Engineer: The target is the type II toxin-antitoxin system HicB family antitoxin from Blautia producta.

Target sequence: MENIYVVIDILSNEEEIYSLDRQITLRGVFSSLENAKNALESLVDAALEKYSDAGHFSVAEPGREGVVYQEIYGYEMFHGDISIYSIPLDKITDFLVEHALYIE

Starting binder sequence: GMEKINEIAAILRKYAGDNAEYAEMIIARLPYLSDESINILLSASRHFEANFDSMPEKRIEFFFKGVYLYVQ

The two are predicted to dock like this:
Amino acid sequence: MENIYVVIDILSNEEEIYSLDRQITLRGVFSSLENAKNALESLVDAALEKYSDAGHFSVAEPGREGVVYQEIYGYEMFHGDISIYSIPLDKITDFLVEHALYIE
Amino acid sequence: GMEKINEIAAILRKYAGDNAEYAEMIIARLPYLSDESINILLSASRHFEANFDSMPEKRIEFFFKGVYLYVQ
Repeated sequence: MENIYVVIDILSNEEEIYSLDRQITLRGVFSSLENAKNALESLVDAALEKYSDAGHFSVAEPGREGVVYQEIYGYEMFHGDISIYSIPLDKITDFLVEHALYIE
Repeated sequence: GMEKINEIAAILRKYAGDNAEYAEMIIARLPYLSDESINILLSASRHFEANFDSMPEKRIEFFFKGVYLYVQ
């Protein structure tokens, strides 16, 4: 096993005017992409379960370094970006998990 | 540019079904989006098309609502 799959969930709330951060949550570490995808989908389904004006979509080729799968989701004032990073074991990486700096 | 927008629109219209109102609202917004957003939506639309036959109706509904929320 050379790579692990890490699910990172970034949730922001548009009502916060001076937020300098987002809720960045490590949701899990998985031995396969399939397991990570299943977990990711379960997490999104749970987050959206009770909202009628909510939705999500998958991005198979996200274009960010290290990310192999991503969903963008939304409900109420919340916008979410939940991504799977493929990370080599026992190796240093410098993949940016988005820095939440808001300047208005 | 316009080729990517036309492809996204074609996929959305082809698979909209009961979600046609959402599809048309999304398409109207496409010319105003950044290149980055268009690339994201093109990737998402192609993935949606590839997996459409295995999607429950609720997942299809979530796709159109999710893209609509994204493009506002």

Analyst: All structures and binding changes here are computed, and none is confirmed by measurement.

Engineer: Should H47Y be considered a gain-of-binding variant?

Analyst: Yes, it is predicted to gain binding, and it becomes the running best. In the binder's third helix, Tyr47 rests against target Ser58 and Ala60, as histidine does. The larger ring may cover that patch more fully.

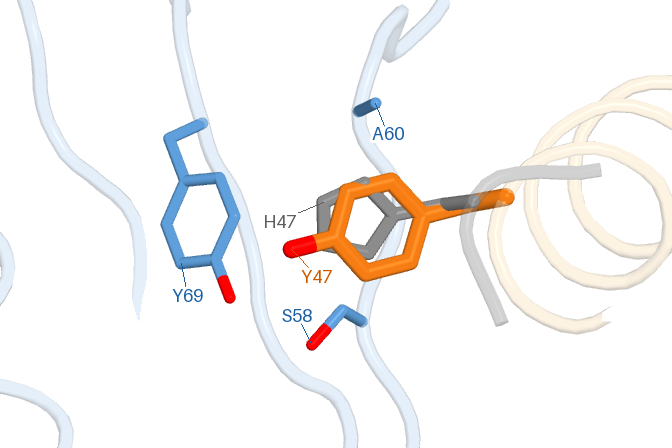
H47Y near target Ser58, Ala60 and Tyr69, with the old side chain gray, the new one orange and target residues blue. Only one of the repeated predictions is pictured each time, with dashes for its possible hydrogen bonds; the discussion ignores those that don't recur across predictions.

Engineer: Would G66R likely compromise the binder's hold on the target?

Analyst: Yes, severely: the prediction gives no reliable bound arrangement. Gly66, in the binder's fourth helix, just grazes the target strand at Gly55, His56 and Phe57. There is probably no room there for arginine.

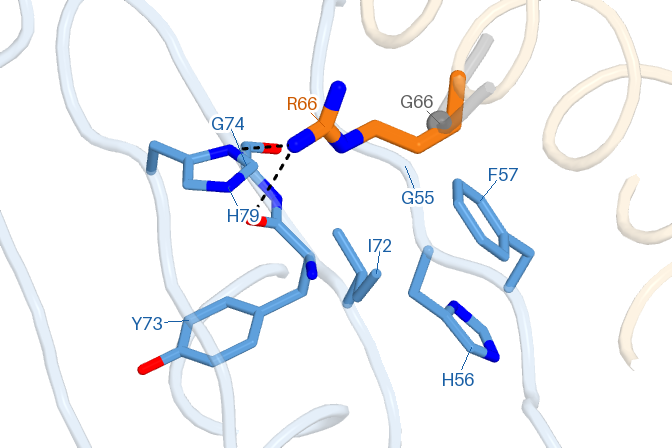
G66R beside target Gly55, His56 and Phe57.

Engineer: Is S43T/R59K/L69M/Y70D better, worse or the same as the running best?

Analyst: Far worse in the prediction, with no dependable placement. Beforehand, binder Ser43 hydrogen-bonds to the backbone of target Glu61, and binder Arg59 brushes target His56. Binder Leu69 meets target Ala54 and Gly74, while binder Tyr70 covers target Phe57 and Ile72. Aspartate against that hydrophobic pair is a plausible culprit, but no edit is isolated.

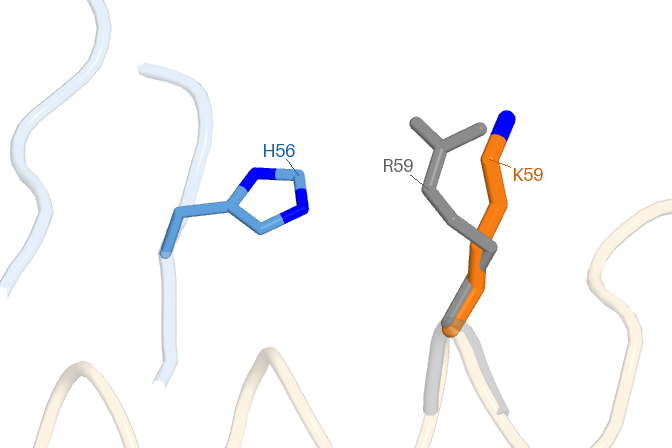
R59K near target His56, with the variant laid onto the earlier pose.

Engineer: Will I40V let the binder engage the target more strongly?

Analyst: No, about as strongly in the model, so Ile40 stays. This third-helix isoleucine sits against target Val59, whereas the shorter valine only skims target Phe57, Val59 and Ile72. Binder Tyr47 also picks up target Tyr69, which may offset the looser fit.

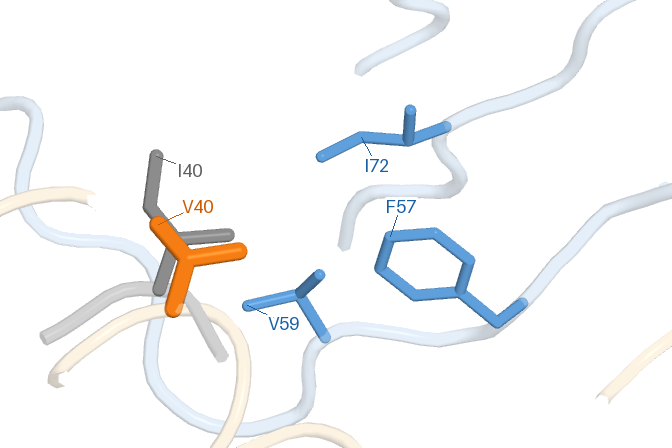
I40V near target Phe57, Val59 and Ile72.

Engineer: Does Y47N count as a gain-of-binding variant?

Analyst: No, it is predicted to lose binding. Binder Asn47 keeps target Ala60 but lets go of Ser58, suggesting that a small polar amide covers too little of this surface.

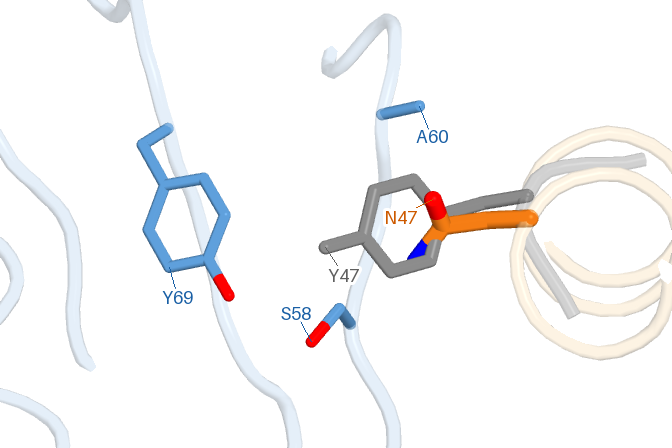
Y47N near target Ser58, Ala60 and Tyr69.

Engineer: Would E36D/A44K/Y47W/F62E likely weaken the hold?

Analyst: Yes, a weaker hold is expected, and the binder shifts. In its third helix, position 36 has no stable contact either way and Trp47 loses the tyrosine's contacts, while Lys44 stays on target Phe57 and adds hydrogen bonds to Ser58. In its fourth, Glu62 gives up phenylalanine's contact with target Ala54 and the backbone hydrogen bond to His56. New hydrogen bonds elsewhere apparently cannot compensate, though blame cannot be assigned to one edit.

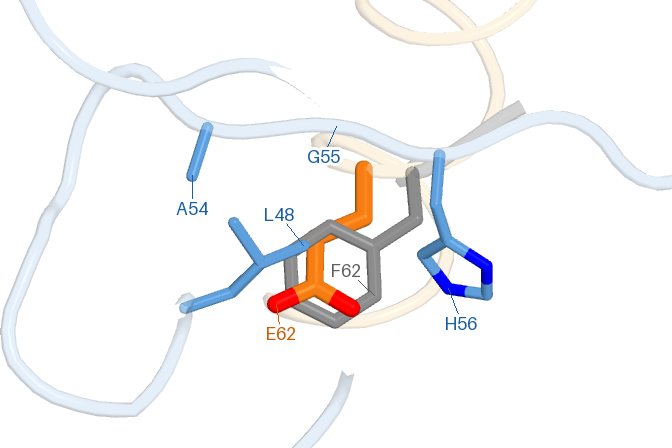
F62E near target Leu48, Ala54, Gly55 and His56.

Engineer: How does F63I compare with the running best?

Analyst: Worse, by prediction. Phe63, in the binder's fourth helix, lies against target Phe57, whereas isoleucine makes only glancing contact with His56 and Phe57. Hydrophobicity alone seems insufficient without the ring's reach.

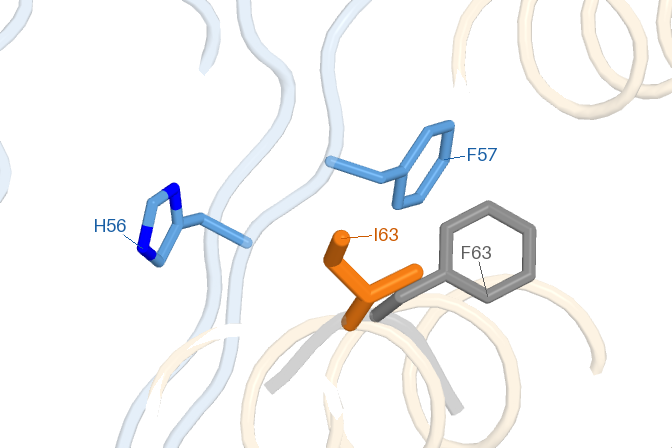
F63I near target His56 and Phe57.

Engineer: Will Y70F make the binder engage more strongly?

Analyst: No, computed binding is about the same, and Tyr70 stays. Both rings sit on target Phe57 and Ile72, so the hydroxyl appears dispensable. An added hydrogen bond from binder Ser43 to the backbone of target Ala60 brings no clear benefit.

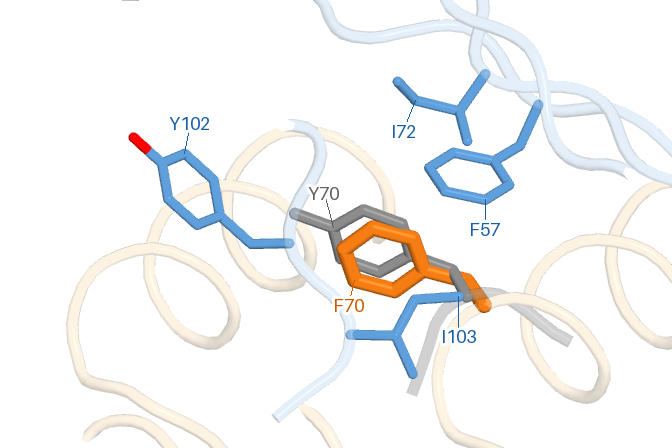
Y70F near target Phe57, Ile72, Tyr102 and Ile103.

Engineer: Should A44Y/F63M/G66F/V67I be considered a gain of binding?

Analyst: No, the predicted loss is large, with no trustworthy complex. Binder Ala44, Phe63 and Val67 all meet target Phe57 beforehand, with binder Gly66 close by. New rings at 44 and 66 probably overcrowd that site, although the effects cannot be separated.

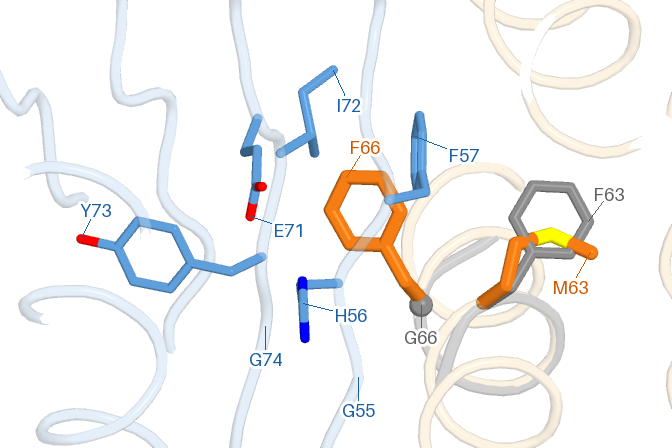
G66F and F63M near target Gly55, His56 and Phe57, with the variant laid onto the earlier pose.

Engineer: Would Y70I compromise the hold?

Analyst: Yes, badly, according to the prediction. Binder Ile70 keeps target Phe57 and Ile72 and adds His79, Leu101 and Ile103, while binder Leu33 and Ser37 also reach target Ile103. These contacts do not explain the loss. Since phenylalanine is tolerated, a flat ring may be what matters.

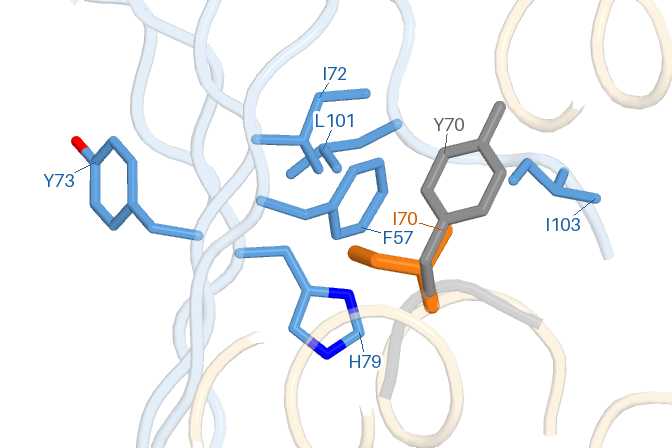
Y70I among target Phe57, Ile72, His79, Leu101 and Ile103.

Engineer: Is F62Y better, worse or the same?

Analyst: Better in the model, making it the running best, together with H47Y. Binder Tyr62 preserves the contacts with target Ala54, Gly55 and His56, including the backbone hydrogen bond to His56. It also reaches target Leu48, which may account for the gain.

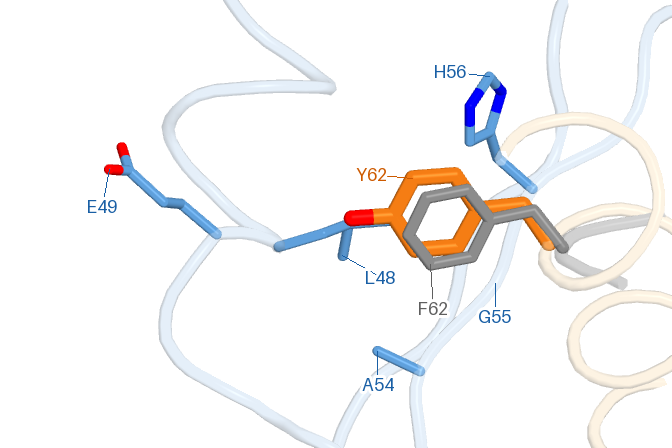
F62Y near target Leu48, Ala54, Gly55 and His56.

Engineer: Will I40L/R59Y/K65A/V67A strengthen engagement?

Analyst: No, weaker engagement is predicted. Binder Leu40 adds target Phe57 and Ile72 to Val59, and binder Ala67 still meets target Phe57. But binder Tyr59 trades arginine's salt bridge with target Glu41 for a hydrogen bond to Asp45, and binder Ala65 loses lysine's hydrogen bond to the backbone of target Ser52. Those polar losses may jointly outweigh the extra packing.

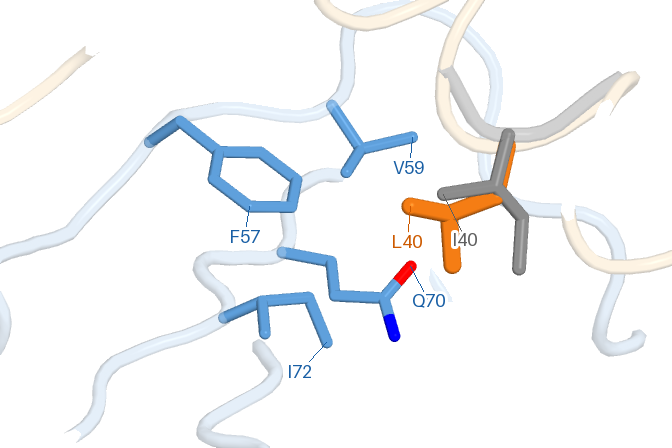
I40L near target Phe57, Val59 and Ile72.

Engineer: Is S43K/A44L/R59T/V67W a gain-of-binding variant?

Analyst: No, predicted binding falls sharply, and the binder's position becomes uncertain. Threonine cannot reproduce binder Arg59's salt bridge with target Glu41, and binder Leu44 and Trp67 both add bulk where the smaller residues meet target Phe57. Lysine also replaces binder Ser43, which hydrogen-bonds to the target backbone at Ala60 and Glu61. Any of these could contribute.

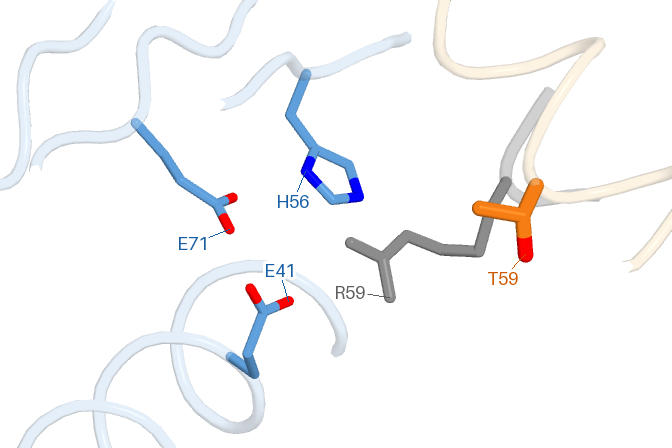
R59T near target Glu41, His56 and Glu71, with the variant laid onto the earlier pose.

Engineer: Would G66H likely loosen the hold?

Analyst: Yes, greatly: no convincing complex is predicted. Histidine is shorter than arginine, yet it too seems to obstruct the fourth helix's close approach to target Gly55, His56 and Phe57.

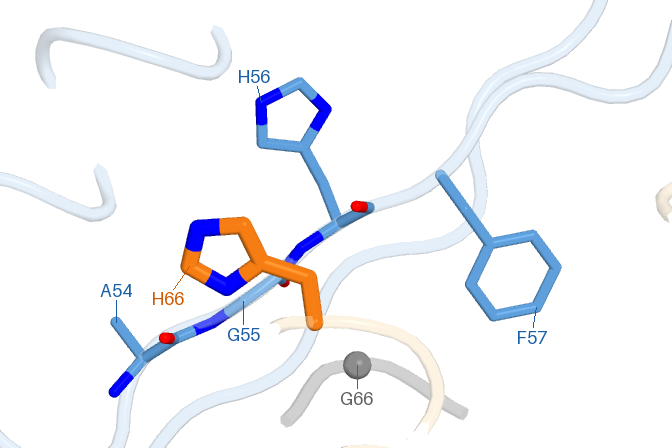
G66H near target Ala54, Gly55, His56 and Phe57.

Engineer: How does S43Q/F48L/Y62L/V67L compare with the running best?

Analyst: It is predicted to bind better and becomes the running best. Binder Gln43 retains hydrogen bonds to the target backbone at Ala60 and Glu61 and adds packing against Val59 and Glu61. Binder Leu62 drops target Leu48 and Ala54 but keeps Gly55, His56 and the backbone hydrogen bond, so a ring is not essential there. Binder Leu67 stays on target Phe57, and binder position 48 has no lasting contact either way.

Elsewhere, binder Ile40 takes up target Phe57 as binder Leu41 releases it, and binder Tyr47 gains target Val59. Fuller coverage around that valine may help, but the credit belongs to the combination.

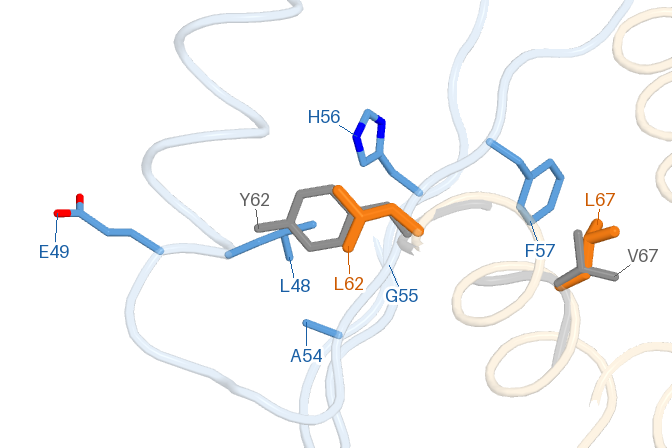
Y62L and V67L near target Leu48, Ala54, Gly55, His56 and Phe57.

Engineer: Will G66V let the binder engage more strongly?

Analyst: No, far less strongly in the prediction, which finds no reliable placement. Even a compact hydrophobic side chain appears too large for the gap between binder Gly66 and the target strand.

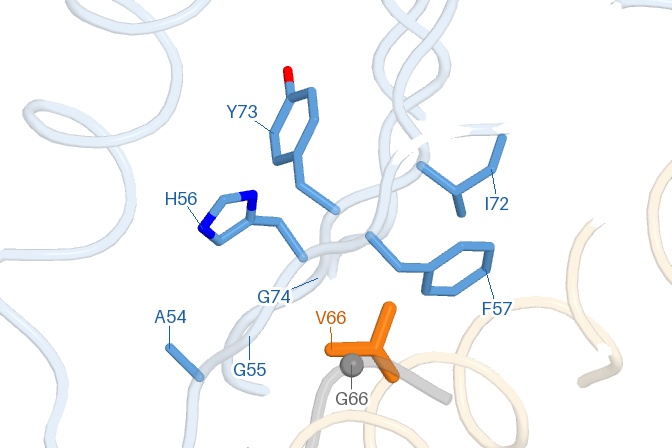
G66V near target Gly55, His56, Phe57 and Gly74.

Engineer: Should A44F be considered a gain-of-binding variant?

Analyst: No, a large loss is predicted, with no credible bound structure. Binder Ala44 already touches target Phe57, so a ring probably collides with it. The Lys44 variant does keep a shifted pose, perhaps because a flexible chain can bend aside.

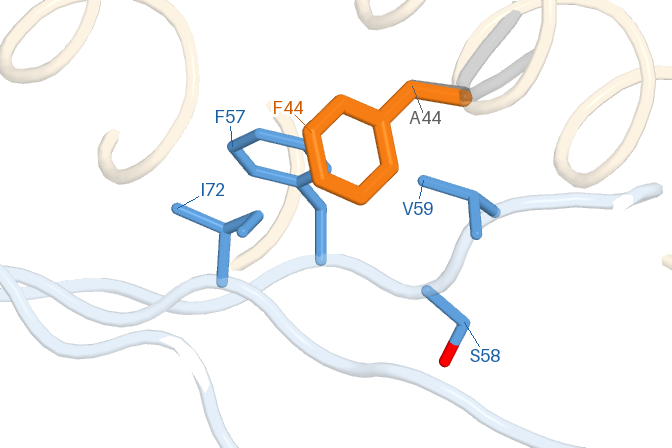
A44F near target Phe57, Ser58, Val59 and Ile72, with the variant laid onto the earlier pose.

Engineer: Which design is best overall, and what does this target want?

Analyst: The design carrying S43Q/H47Y/F48L/F62L/V67L, which has a confidently modelled interface and is predicted to bind far better than the start.

Its sequence: GMEKINEIAAILRKYAGDNAEYAEMIIARLPYLSDESINILLQASRYLEANFDSMPEKRIELFFKGLYLYVQ

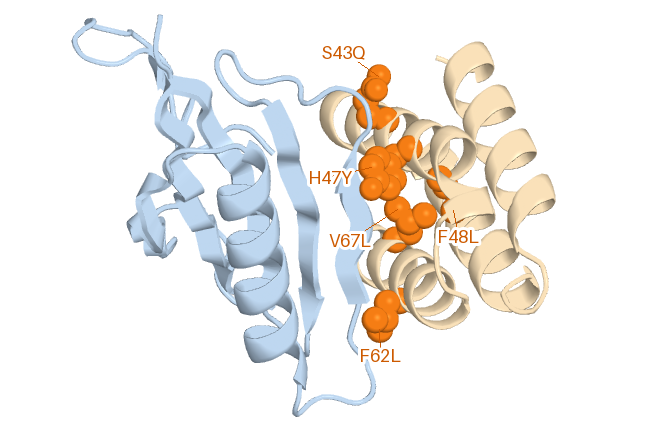
The final complex, target pale blue and binder pale orange, with side chains that differ from the start as orange spheres.

Analyst: The predictions favor two helices enclosing target Phe57 with hydrophobic side chains: binder Ile40, Ala44, Phe63, Leu67 and Tyr70. They prefer glycine at binder position 66, alanine at 44, phenylalanine at 63 and either tyrosine or phenylalanine at 70.

Along the same target strand, they favor binder Tyr47 over target Ser58 to Ala60, and tyrosine or, in combination, leucine at binder position 62, with its backbone bonded to target His56. The best design also has binder Gln43 hydrogen-bonding to the target backbone, and binder Arg59 forming salt bridges with target Glu41 and Glu71, though neither position is varied alone.

The predictions argue against added bulk at binder position 66, a ring at 44, asparagine at 47, and isoleucine in place of the rings at 63 or 70.